Mutating an antibody Fv against an excisionase-family DNA binding protein

The target was an excisionase-family DNA binding domain protein from Caldicellulosiruptor acetigenus. The site was mostly helical, combining hydrophobic and charged side chains with some neighbouring loop residues.

Target sequence: MEIINLQKQREKIKRATYNIEEIAKLLGVSYKLASKLVHSKGFPKIQIGRRILVPKDLFWDWLKTNPEIKI

Starting Fv: VH: EVQLQQSGPELVKPGASVKISCKASGYDFSSNDMNWVKQSHGKSLEWIGDIKLDTGKTSYNQKFKARATLTVDKSSSTAYMELRSLTSEDSAVYYCVKWIYGSGKPEMDNVWGTGTTVTVSS VL: DIVMTQSPASLAVSLGQRATISCRASKSLKGTLIILLHWYQQKPGQPPKLLIYLVSRLASGVPVRFSGSGSGTDFTLNIHPVEEEDVATYYCQHIYNGRWTFGSGTKLEIK

Predicted structure:
Amino acid sequence: MEIINLQKQREKIKRATYNIEEIAKLLGVSYKLASKLVHSKGFPKIQIGRRILVPKDLFWDWLKTNPEIKI
Amino acid sequence: EVQLQQSGPELVKPGASVKISCKASGYDFSSNDMNWVKQSHGKSLEWIGDIKLDTGKTSYNQKFKARATLTVDKSSSTAYMELRSLTSEDSAVYYCVKWIYGSGKPEMDNVWGTGTTVTVSS
Amino acid sequence: DIVMTQSPASLAVSLGQRATISCRASKSLKGTLIILLHWYQQKPGQPPKLLIYLVSRLASGVPVRFSGSGSGTDFTLNIHPVEEEDVATYYCQHIYNGRWTFGSGTKLEIK
């Protein structure tokens, strides 16, 4: 029996999401600034335990709208 | 490793329609946009529109909206662009273009299809 | 909509010198943290290839002699030093609300 596959699910989520460090590297900004961005209102994110994950397709759809963010 | 293979060249008469295919491989097709671009005379680049590959939702450049139709077949990972009521001004190379997410690497990149030449002649 | 005006239309540069290509937006892009302004290289018989994304970020595998900068309405692509393989046409692109607008292109030649 068994097809509880938490490892497979974690791998799928990892391929489909960015973390804050990856957002920082992608945008060429500091981790501190990326963290502010990710925590801002309207930013597409999922919290799983202590981690914040950013769905890749939602992030790019959000970015295409040229969002105005005060930092 | 992501590849976009387009259908071959088309020679058509004014007033006819053409339907160009773009098959994606090497990546999960269902979660991304597919964009279409026209290049006239090896110079001007014009965005035609995009389609969400997972939902079929479309967005069009107003210049093409009356004559262009974007569709997708998810089962074959193939996007289509149909252009109707062709004139000589539609003679161009047409590209499908897909932004890709770096696997394990946080970077932007995109892949352009092989290009489809459409020639409209009387 | 935002129109991107690119200049010059063509440019001849001596090998090893600096090439500077300009792209101007019809409206200021100031006030957004992230500016979706990209640069492409197109060699004859090939599709365009991404060089620079988000104004100044180098695409994977692109030599560091390519650089991008700008803000507001004025954006530039710099190539220094220019090499023979850089003979191509260069395009800027802006994405606004999912809509793509391209500059008219700049053809670079070696003199």

All structures and outcomes here were computed, so they describe predicted binding and nothing measured. Numbering runs sequentially along each chain, without an antibody numbering scheme. Antibody residues are marked VH or VL, and unmarked residues belong to the target. Each variant was built on the baseline, the best design up to that point, and compared with it.

1. The first variant combined VH Gly104Asp with VL Thr32Ile/Ile95Leu. VH Gly104 in CDR-H3 had no consistent contact, VL Thr32 in CDR-L1 grazed Asn66 and Pro67, and VL Ile95 in CDR-L3 hydrogen-bonded to Asn66 through its backbone. The prediction was essentially unchanged, so the baseline stayed. The aspartate found no partner, the isoleucine brushed Glu68, and the leucine kept the backbone bond. A salt bridge between VH Asp50 and Lys64 disappeared without evident net cost.

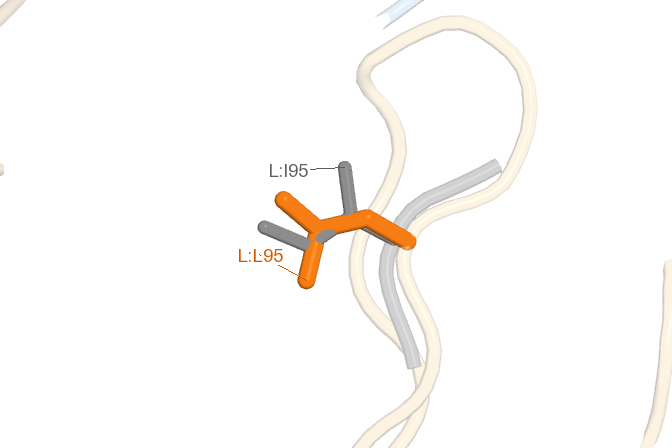
VL Ile95Leu, with no target residue near enough to draw; close-ups show old side chains in gray, new ones in orange and target residues in blue. Dashes in these pictures mark polar contacts in a single prediction; some don't hold up in repeat predictions, and the text doesn't count them.

2. In VL Thr32Asn/Leu36Arg/Tyr96Leu, the main contact at stake was that of VL Leu36 in CDR-L1, which rested against Leu63 and Lys64. The threonine lay lightly by Asn66 and Pro67, and the tyrosine by Lys64 and Asn66. This variant ranked level with the baseline and was not kept. VL Arg36 retained only Leu63, VL Asn32 grazed Glu68, and VL Leu96 settled against Asn66. New packing by VL Leu33 may have offset a lost bond from VL Asn97 to Asn66.

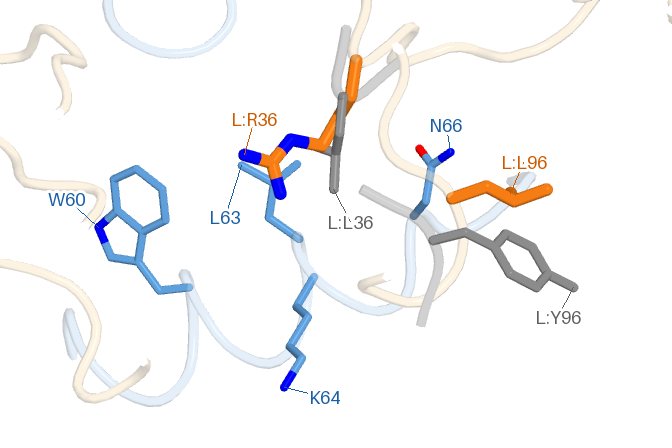
VL Leu36Arg/Tyr96Leu with target Trp60, Leu63, Lys64 and Asn66.

3. VH Gly102Pro was paired with VL Leu36Ile/Leu54Pro. The glycine skimmed Lys56, VL Leu36 contacted Leu63 and Lys64, and VL Leu54 in CDR-L2 covered Leu27. The variant came out far behind in the prediction. VH Pro102 gained a backbone hydrogen bond to Lys56 and VL Ile36 held Leu63, but VL Pro54 only grazed Leu26, and the VH Asp50 salt bridge was lost. Uncovering Leu27 or restricting the loop backbones with proline could explain the drop.

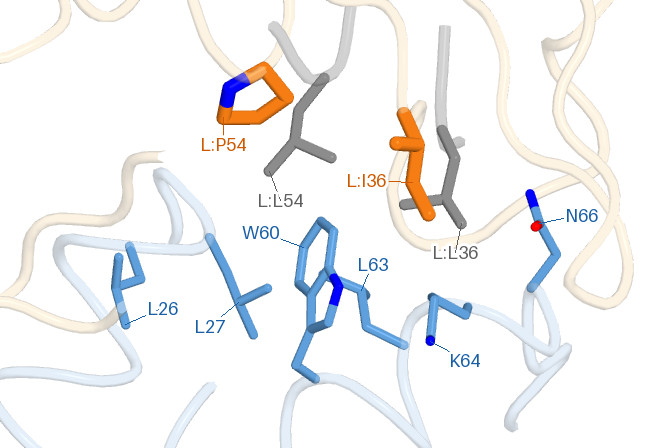
VL Leu36Ile/Leu54Pro with target Leu26, Leu27, Leu63 and Lys64.

4. Next came VL Leu33Ile/Leu36Val/Tyr53His. VL Leu33 had slight contact with Ile71, VL Leu36 sat against Leu63 and Lys64, and the framework residue VL Tyr53 just reached Leu26. Together the mutations were predicted to weaken binding. VL Ile33 nestled against the target's Leu33 and Ile71, the valine kept only Leu63, and the histidine still grazed Leu26. The contacts did not clearly explain the loss.

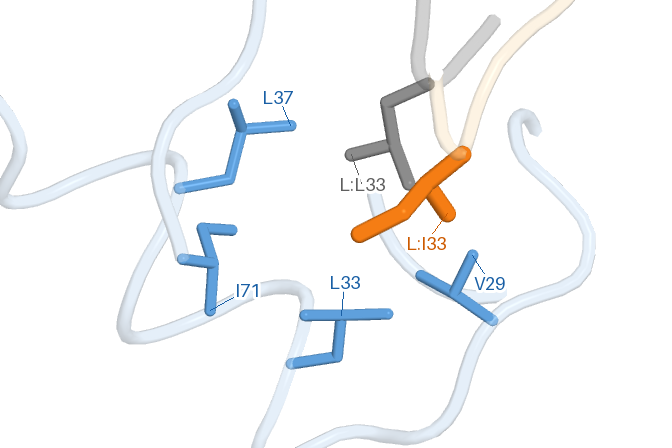
VL Leu33Ile with target Val29, Leu33, Leu37 and Ile71.

5. VL Leu36Ile was then tested alone, again replacing the leucine that lay against Leu63 and Lys64. The ranking hardly moved, and the baseline stood. Isoleucine kept Leu63 and gave up Lys64, suggesting that the latter contact was dispensable here. It also pointed to the prolines as the likelier problem in variant 3.

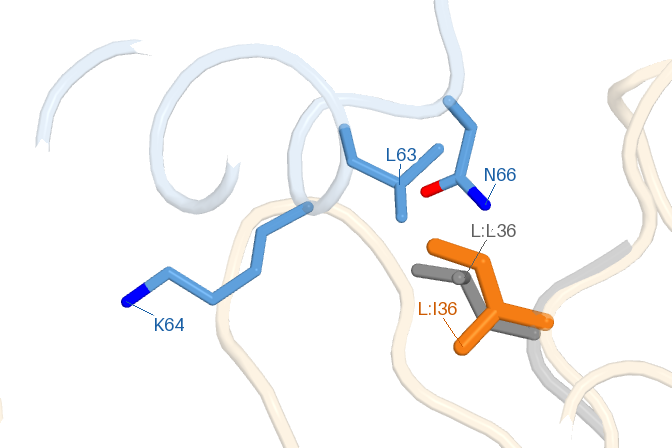
VL Leu36Ile with target Leu63, Lys64 and Asn66.

6. VL Arg57Leu replaced a CDR-L2 arginine that hydrogen-bonded to the Lys25 backbone and leaned on Gly28. Predicted binding stayed about the same, and the mutation was not adopted. Leucine lost the bond but lay against both Leu27 and Gly28, so hydrophobic contact apparently could stand in for the polar one.

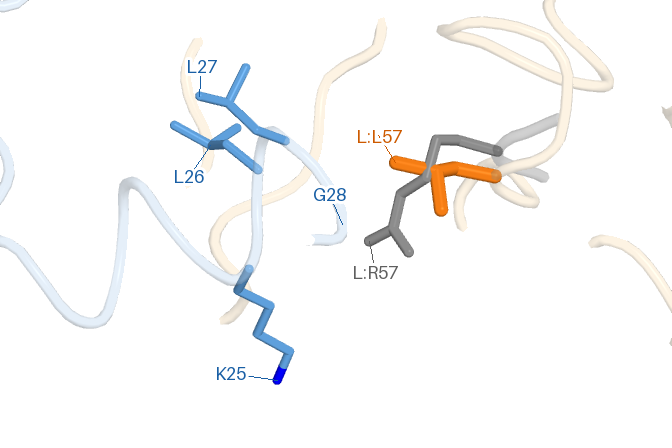
VL Arg57Leu with target Lys25, Leu26, Leu27 and Gly28.

7. This variant joined VH Pro106Asn to VL Thr32Gly/Leu36Tyr. The CDR-H3 proline fitted against Glu22, Lys25 and Leu26, the threonine brushed Asn66 and Pro67, and the leucine met Leu63 and Lys64. It ranked much worse. VH Asn106 retained only Lys25, and VL Gly32 grazed Ile69. VL Tyr36 hydrogen-bonded to the Leu63 backbone and contacted Leu63 and Asn66. Losing the proline's fit was a plausible cause, although the tyrosine's bulk could also have mattered.

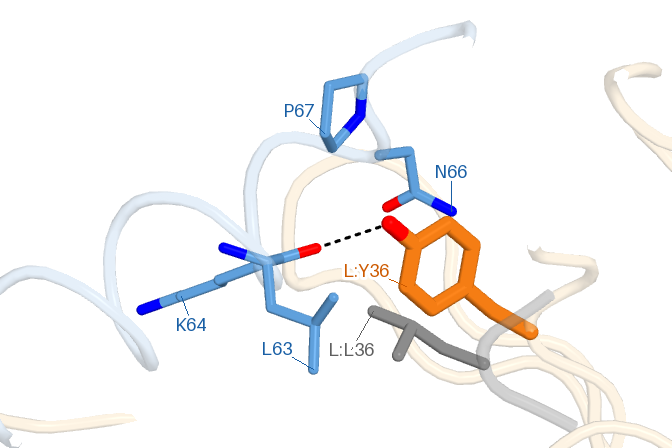
VL Leu36Tyr with target Leu63, Lys64, Asn66 and Pro67.

8. VH Asp33Gln/Pro106Val came with VL Arg57His. The CDR-H1 aspartate formed a salt bridge with Lys64 while sitting near the like-charged Asp61. The proline contacted Glu22, Lys25 and Leu26, and the arginine engaged the Lys25 backbone and Gly28. The prediction put this variant behind. Glutamine hydrogen-bonded to Asp61 and Lys64, histidine kept only Gly28, and valine made no lasting contact. As in variant 7, the proline's packing was a suspect, though the salt bridge went too.

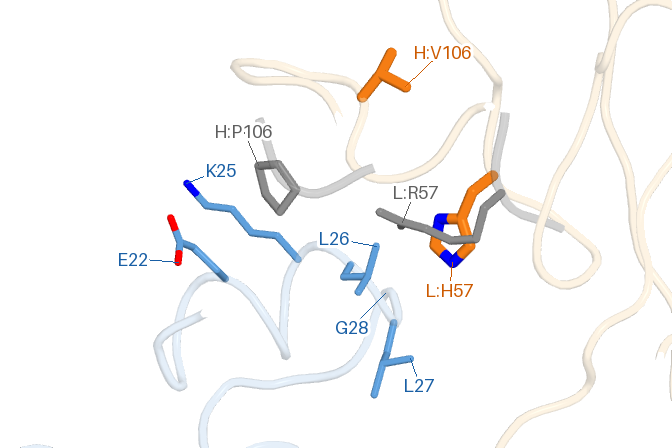
VH Pro106Val and VL Arg57His with target Glu22, Lys25, Leu26 and Gly28.

9. VL Gly98Pro altered a CDR-L3 glycine whose backbone hydrogen-bonded to that of Lys64. The mutation was predicted to weaken binding. Proline lost that contact, and neighbouring VL Asn97 lost its bond to Asn66, though it now rested against Lys64. Proline has no amide hydrogen and little backbone freedom, which probably made it a poor fit for this main-chain pairing.

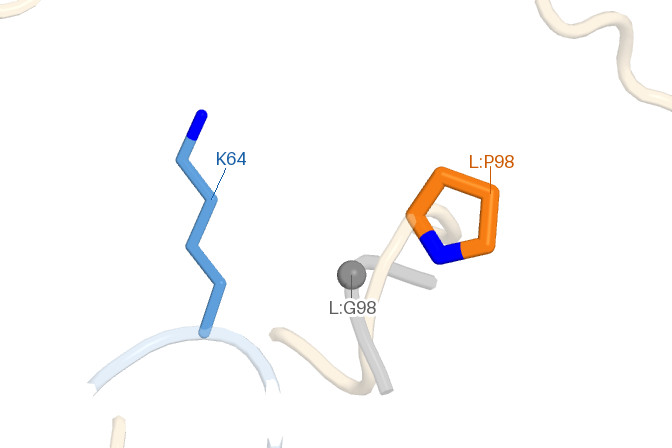
VL Gly98Pro with target Lys64.

10. VH Tyr101Phe removed the hydroxyl from a CDR-H3 ring lying against Lys56, Asp57 and Trp60. This came out ahead in the prediction and became the baseline. Phenylalanine contacted the same residues, so the contacts alone did not explain the gain. One possibility was that the ring did the useful work, while the hydroxyl was costly to strip of water.

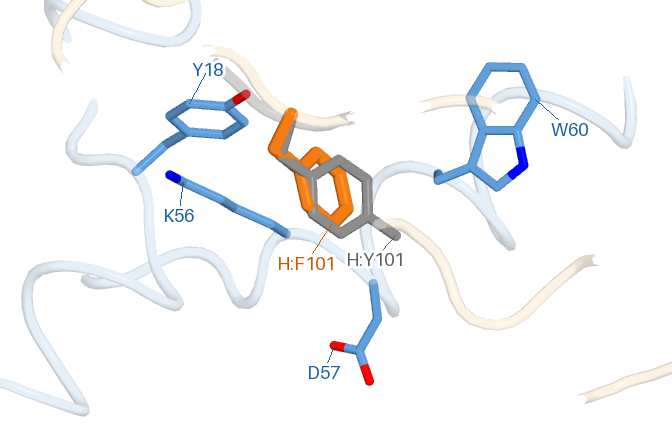
VH Tyr101Phe with target Tyr18, Lys56, Asp57 and Trp60.

11. VH Phe29Gln/Gly102Tyr was combined with VL Ile34Ser. The CDR-H1 phenylalanine rested on Arg15, the glycine skimmed Lys56, and the CDR-L1 isoleucine sat among Leu27, Leu63 and Ile69. The variant ranked about even and was set aside. Glutamine and serine made only light contacts, and tyrosine made none consistently. Other interactions may have compensated, as VL Lys30 reached Glu68, VL Thr32 paired with the Pro67 backbone, and VH Pro106 gained contact with Leu26.

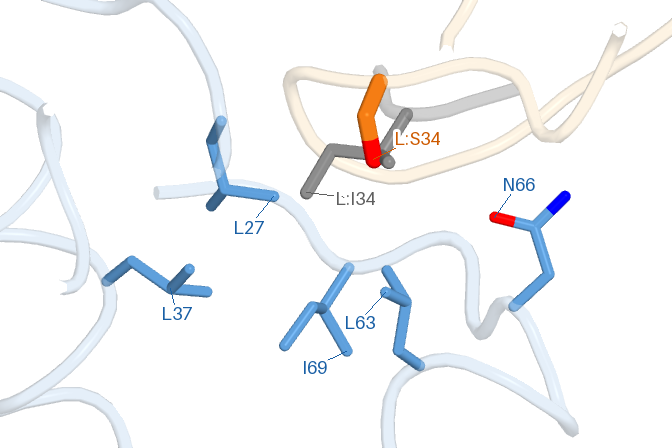
VL Ile34Ser with target Leu27, Leu63, Asn66 and Ile69.

12. VH Met108Leu/Asn110Thr went in with VL Leu36Asn. In CDR-H3, the methionine spanned Leu26 and Trp60, while the asparagine had no regular contact. VL Leu36 still lay against Leu63 and Lys64. The combination was predicted to strengthen binding, and all three mutations entered the baseline. VH Leu108 kept Leu26, VH Thr110 stayed off the target, and VL Asn36 hydrogen-bonded to the Leu63 backbone. Elsewhere, VH Asn32 bonded to Asp57, VL Tyr53 bonded to the Leu26 backbone, and VL Ile34 reached Trp62. A compact amide may have suited this spot better than the tyrosine of variant 7, but no mutation could be credited individually.

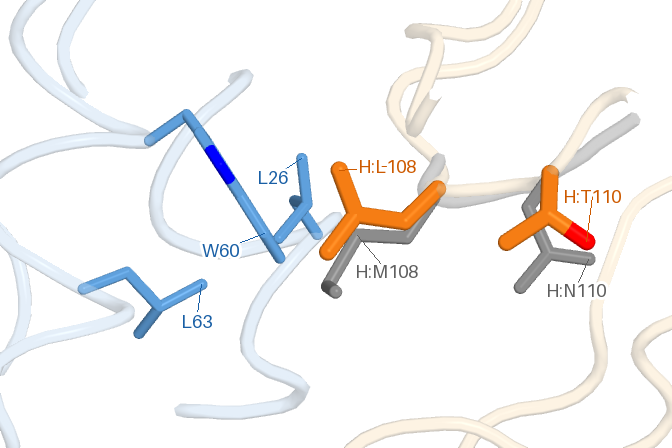
VH Met108Leu/Asn110Thr with target Leu26, Trp60 and Leu63.

13. VH Leu108Ile accompanied VL Tyr53Arg/Asn97Glu. The leucine contacted Leu26, the tyrosine bonded to the Leu26 backbone, and the asparagine used its main chain to bond with Lys64 and Asn66. This variant ranked worse. All the replacements preserved those interactions, leaving the cause unclear. VL Arg57 did lose its bond to Lys25, and VH Asn32 switched to a backbone bond with Asp57, hinting at a small shift in fit.

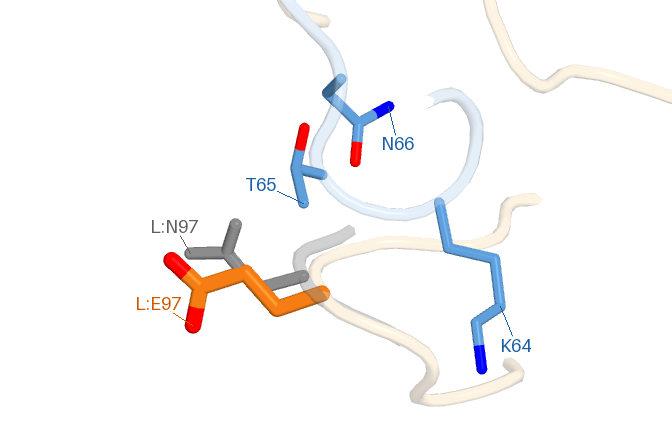
VL Asn97Glu with target Lys64, Thr65 and Asn66.

14. Another variant carried VH Asp33Gly/Phe101Asn and VL Ile34Leu. In this baseline, the aspartate, still near Asp61, bonded to Trp60 and paired with Lys64. The phenylalanine lay among Tyr18, Lys56, Phe59 and Trp60, and the isoleucine among Leu27, Trp62, Leu63 and Ile69. Predicted binding weakened sharply. VL Leu34 kept the same partners, but VH Gly33 merely grazed Lys64. VH Asn101 held Lys56 and bonded to Tyr18 while losing Phe59 and Trp60. The missing aromatic packing and salt bridge were the likeliest causes.

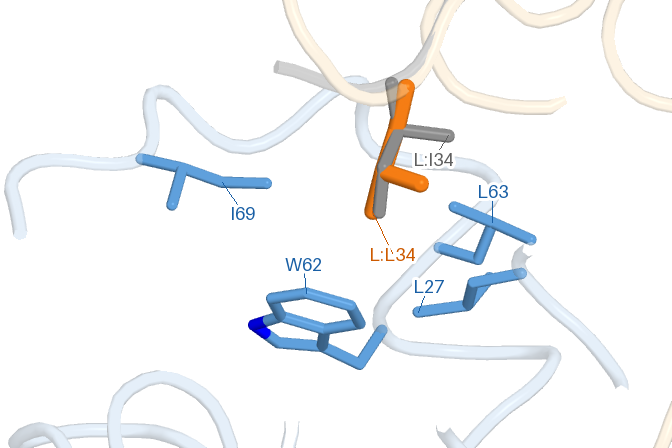
VL Ile34Leu with target Leu27, Trp62, Leu63 and Ile69.

15. VL Ile95Val shortened a side chain that now pressed against Trp60 and Lys64, alongside its backbone bond to Asn66. It fell far behind in the prediction. Valine kept the bond but lost the packing, and contacts from VH Asn32, VH Pro106 and VL Leu33 dropped away too. Isoleucine's extra carbon appeared to help seat the wider interface.

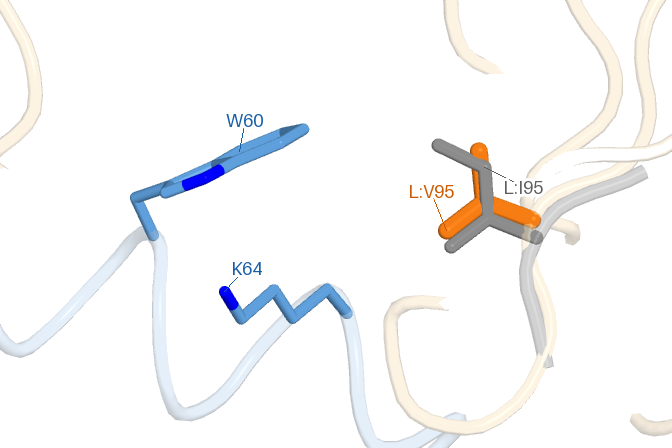
VL Ile95Val with target Trp60 and Lys64.

16. VH Leu108Lys was combined with VL Asn36Asp/Ile95Leu. The leucine contacted Leu26, the asparagine bonded to the Leu63 backbone, and the isoleucine engaged Trp60, Lys64 and Asn66. The result ranked far worse. Lysine traded Leu26 for Trp60, while VH Ser31 and VH Asp33 lost their Trp60 contacts. VL Asp36 lost the backbone bond, plausibly because a carboxylate cannot donate to a carbonyl. VL Leu95 kept only its Asn66 bond. Leucine had been tolerated there in variant 1, but that baseline had no such side-chain packing to lose.

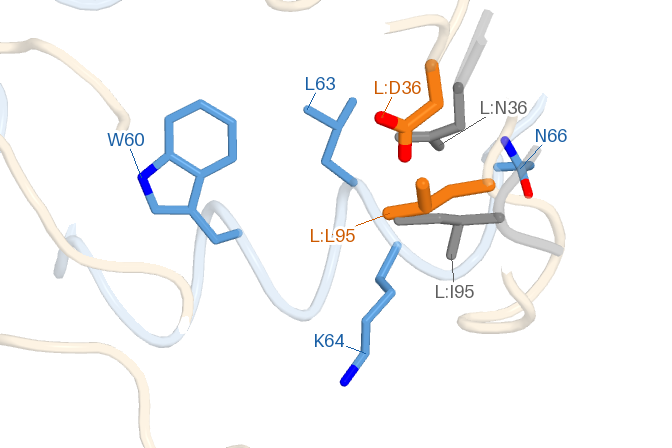
VL Asn36Asp/Ile95Leu with target Trp60, Leu63, Lys64 and Asn66.

The best design was variant 12, carrying VH Tyr101Phe/Met108Leu/Asn110Thr and VL Leu36Asn. It ranked far better than the starting Fv, with a confidently predicted interface.

Final Fv: VH: EVQLQQSGPELVKPGASVKISCKASGYDFSSNDMNWVKQSHGKSLEWIGDIKLDTGKTSYNQKFKARATLTVDKSSSTAYMELRSLTSEDSAVYYCVKWIFGSGKPELDTVWGTGTTVTVSS VL: DIVMTQSPASLAVSLGQRATISCRASKSLKGTLIINLHWYQQKPGQPPKLLIYLVSRLASGVPVRFSGSGSGTDFTLNIHPVEEEDVATYYCQHIYNGRWTFGSGTKLEIK

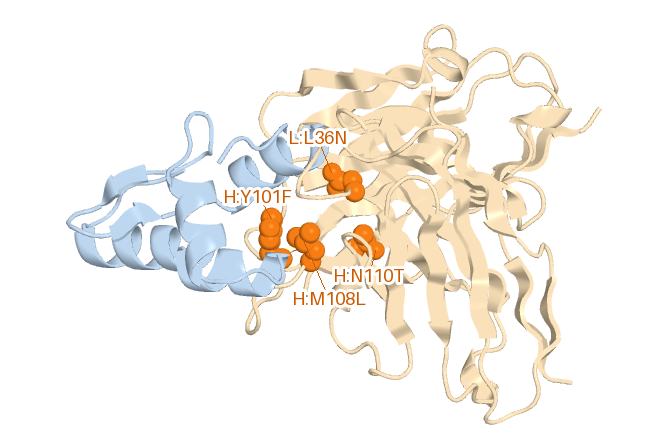
The final complex, with the target pale blue, the Fv pale orange and side chains differing from the start as orange spheres.

The predictions favored close hydrophobic packing around Trp60, with phenylalanine at VH 101 and isoleucine at VL 95. They also favored glycine at VL 98, letting CDR-L3 pair with the Lys64 backbone. These preferences had the clearest support, since each came from a single mutation.

Evidence from combined mutations favored proline at VH 106 and leucine at VH 108 against Leu26, a small neutral hydrogen-bond donor at VL 36 for the Leu63 backbone, and aspartate at VH 33 opposite Lys64. VL 32, VL 34 and VL 57 looked more forgiving.

The predictions argued against shortening VL Ile95 or putting proline at VL 98. Less certainly, they disfavored proline at VL 54 or VH 102, a small polar residue at VH 101, lysine at VH 108, and tyrosine or aspartate at VL 36. A new hydrogen bond was not enough to rescue variants that gave up hydrophobic packing elsewhere.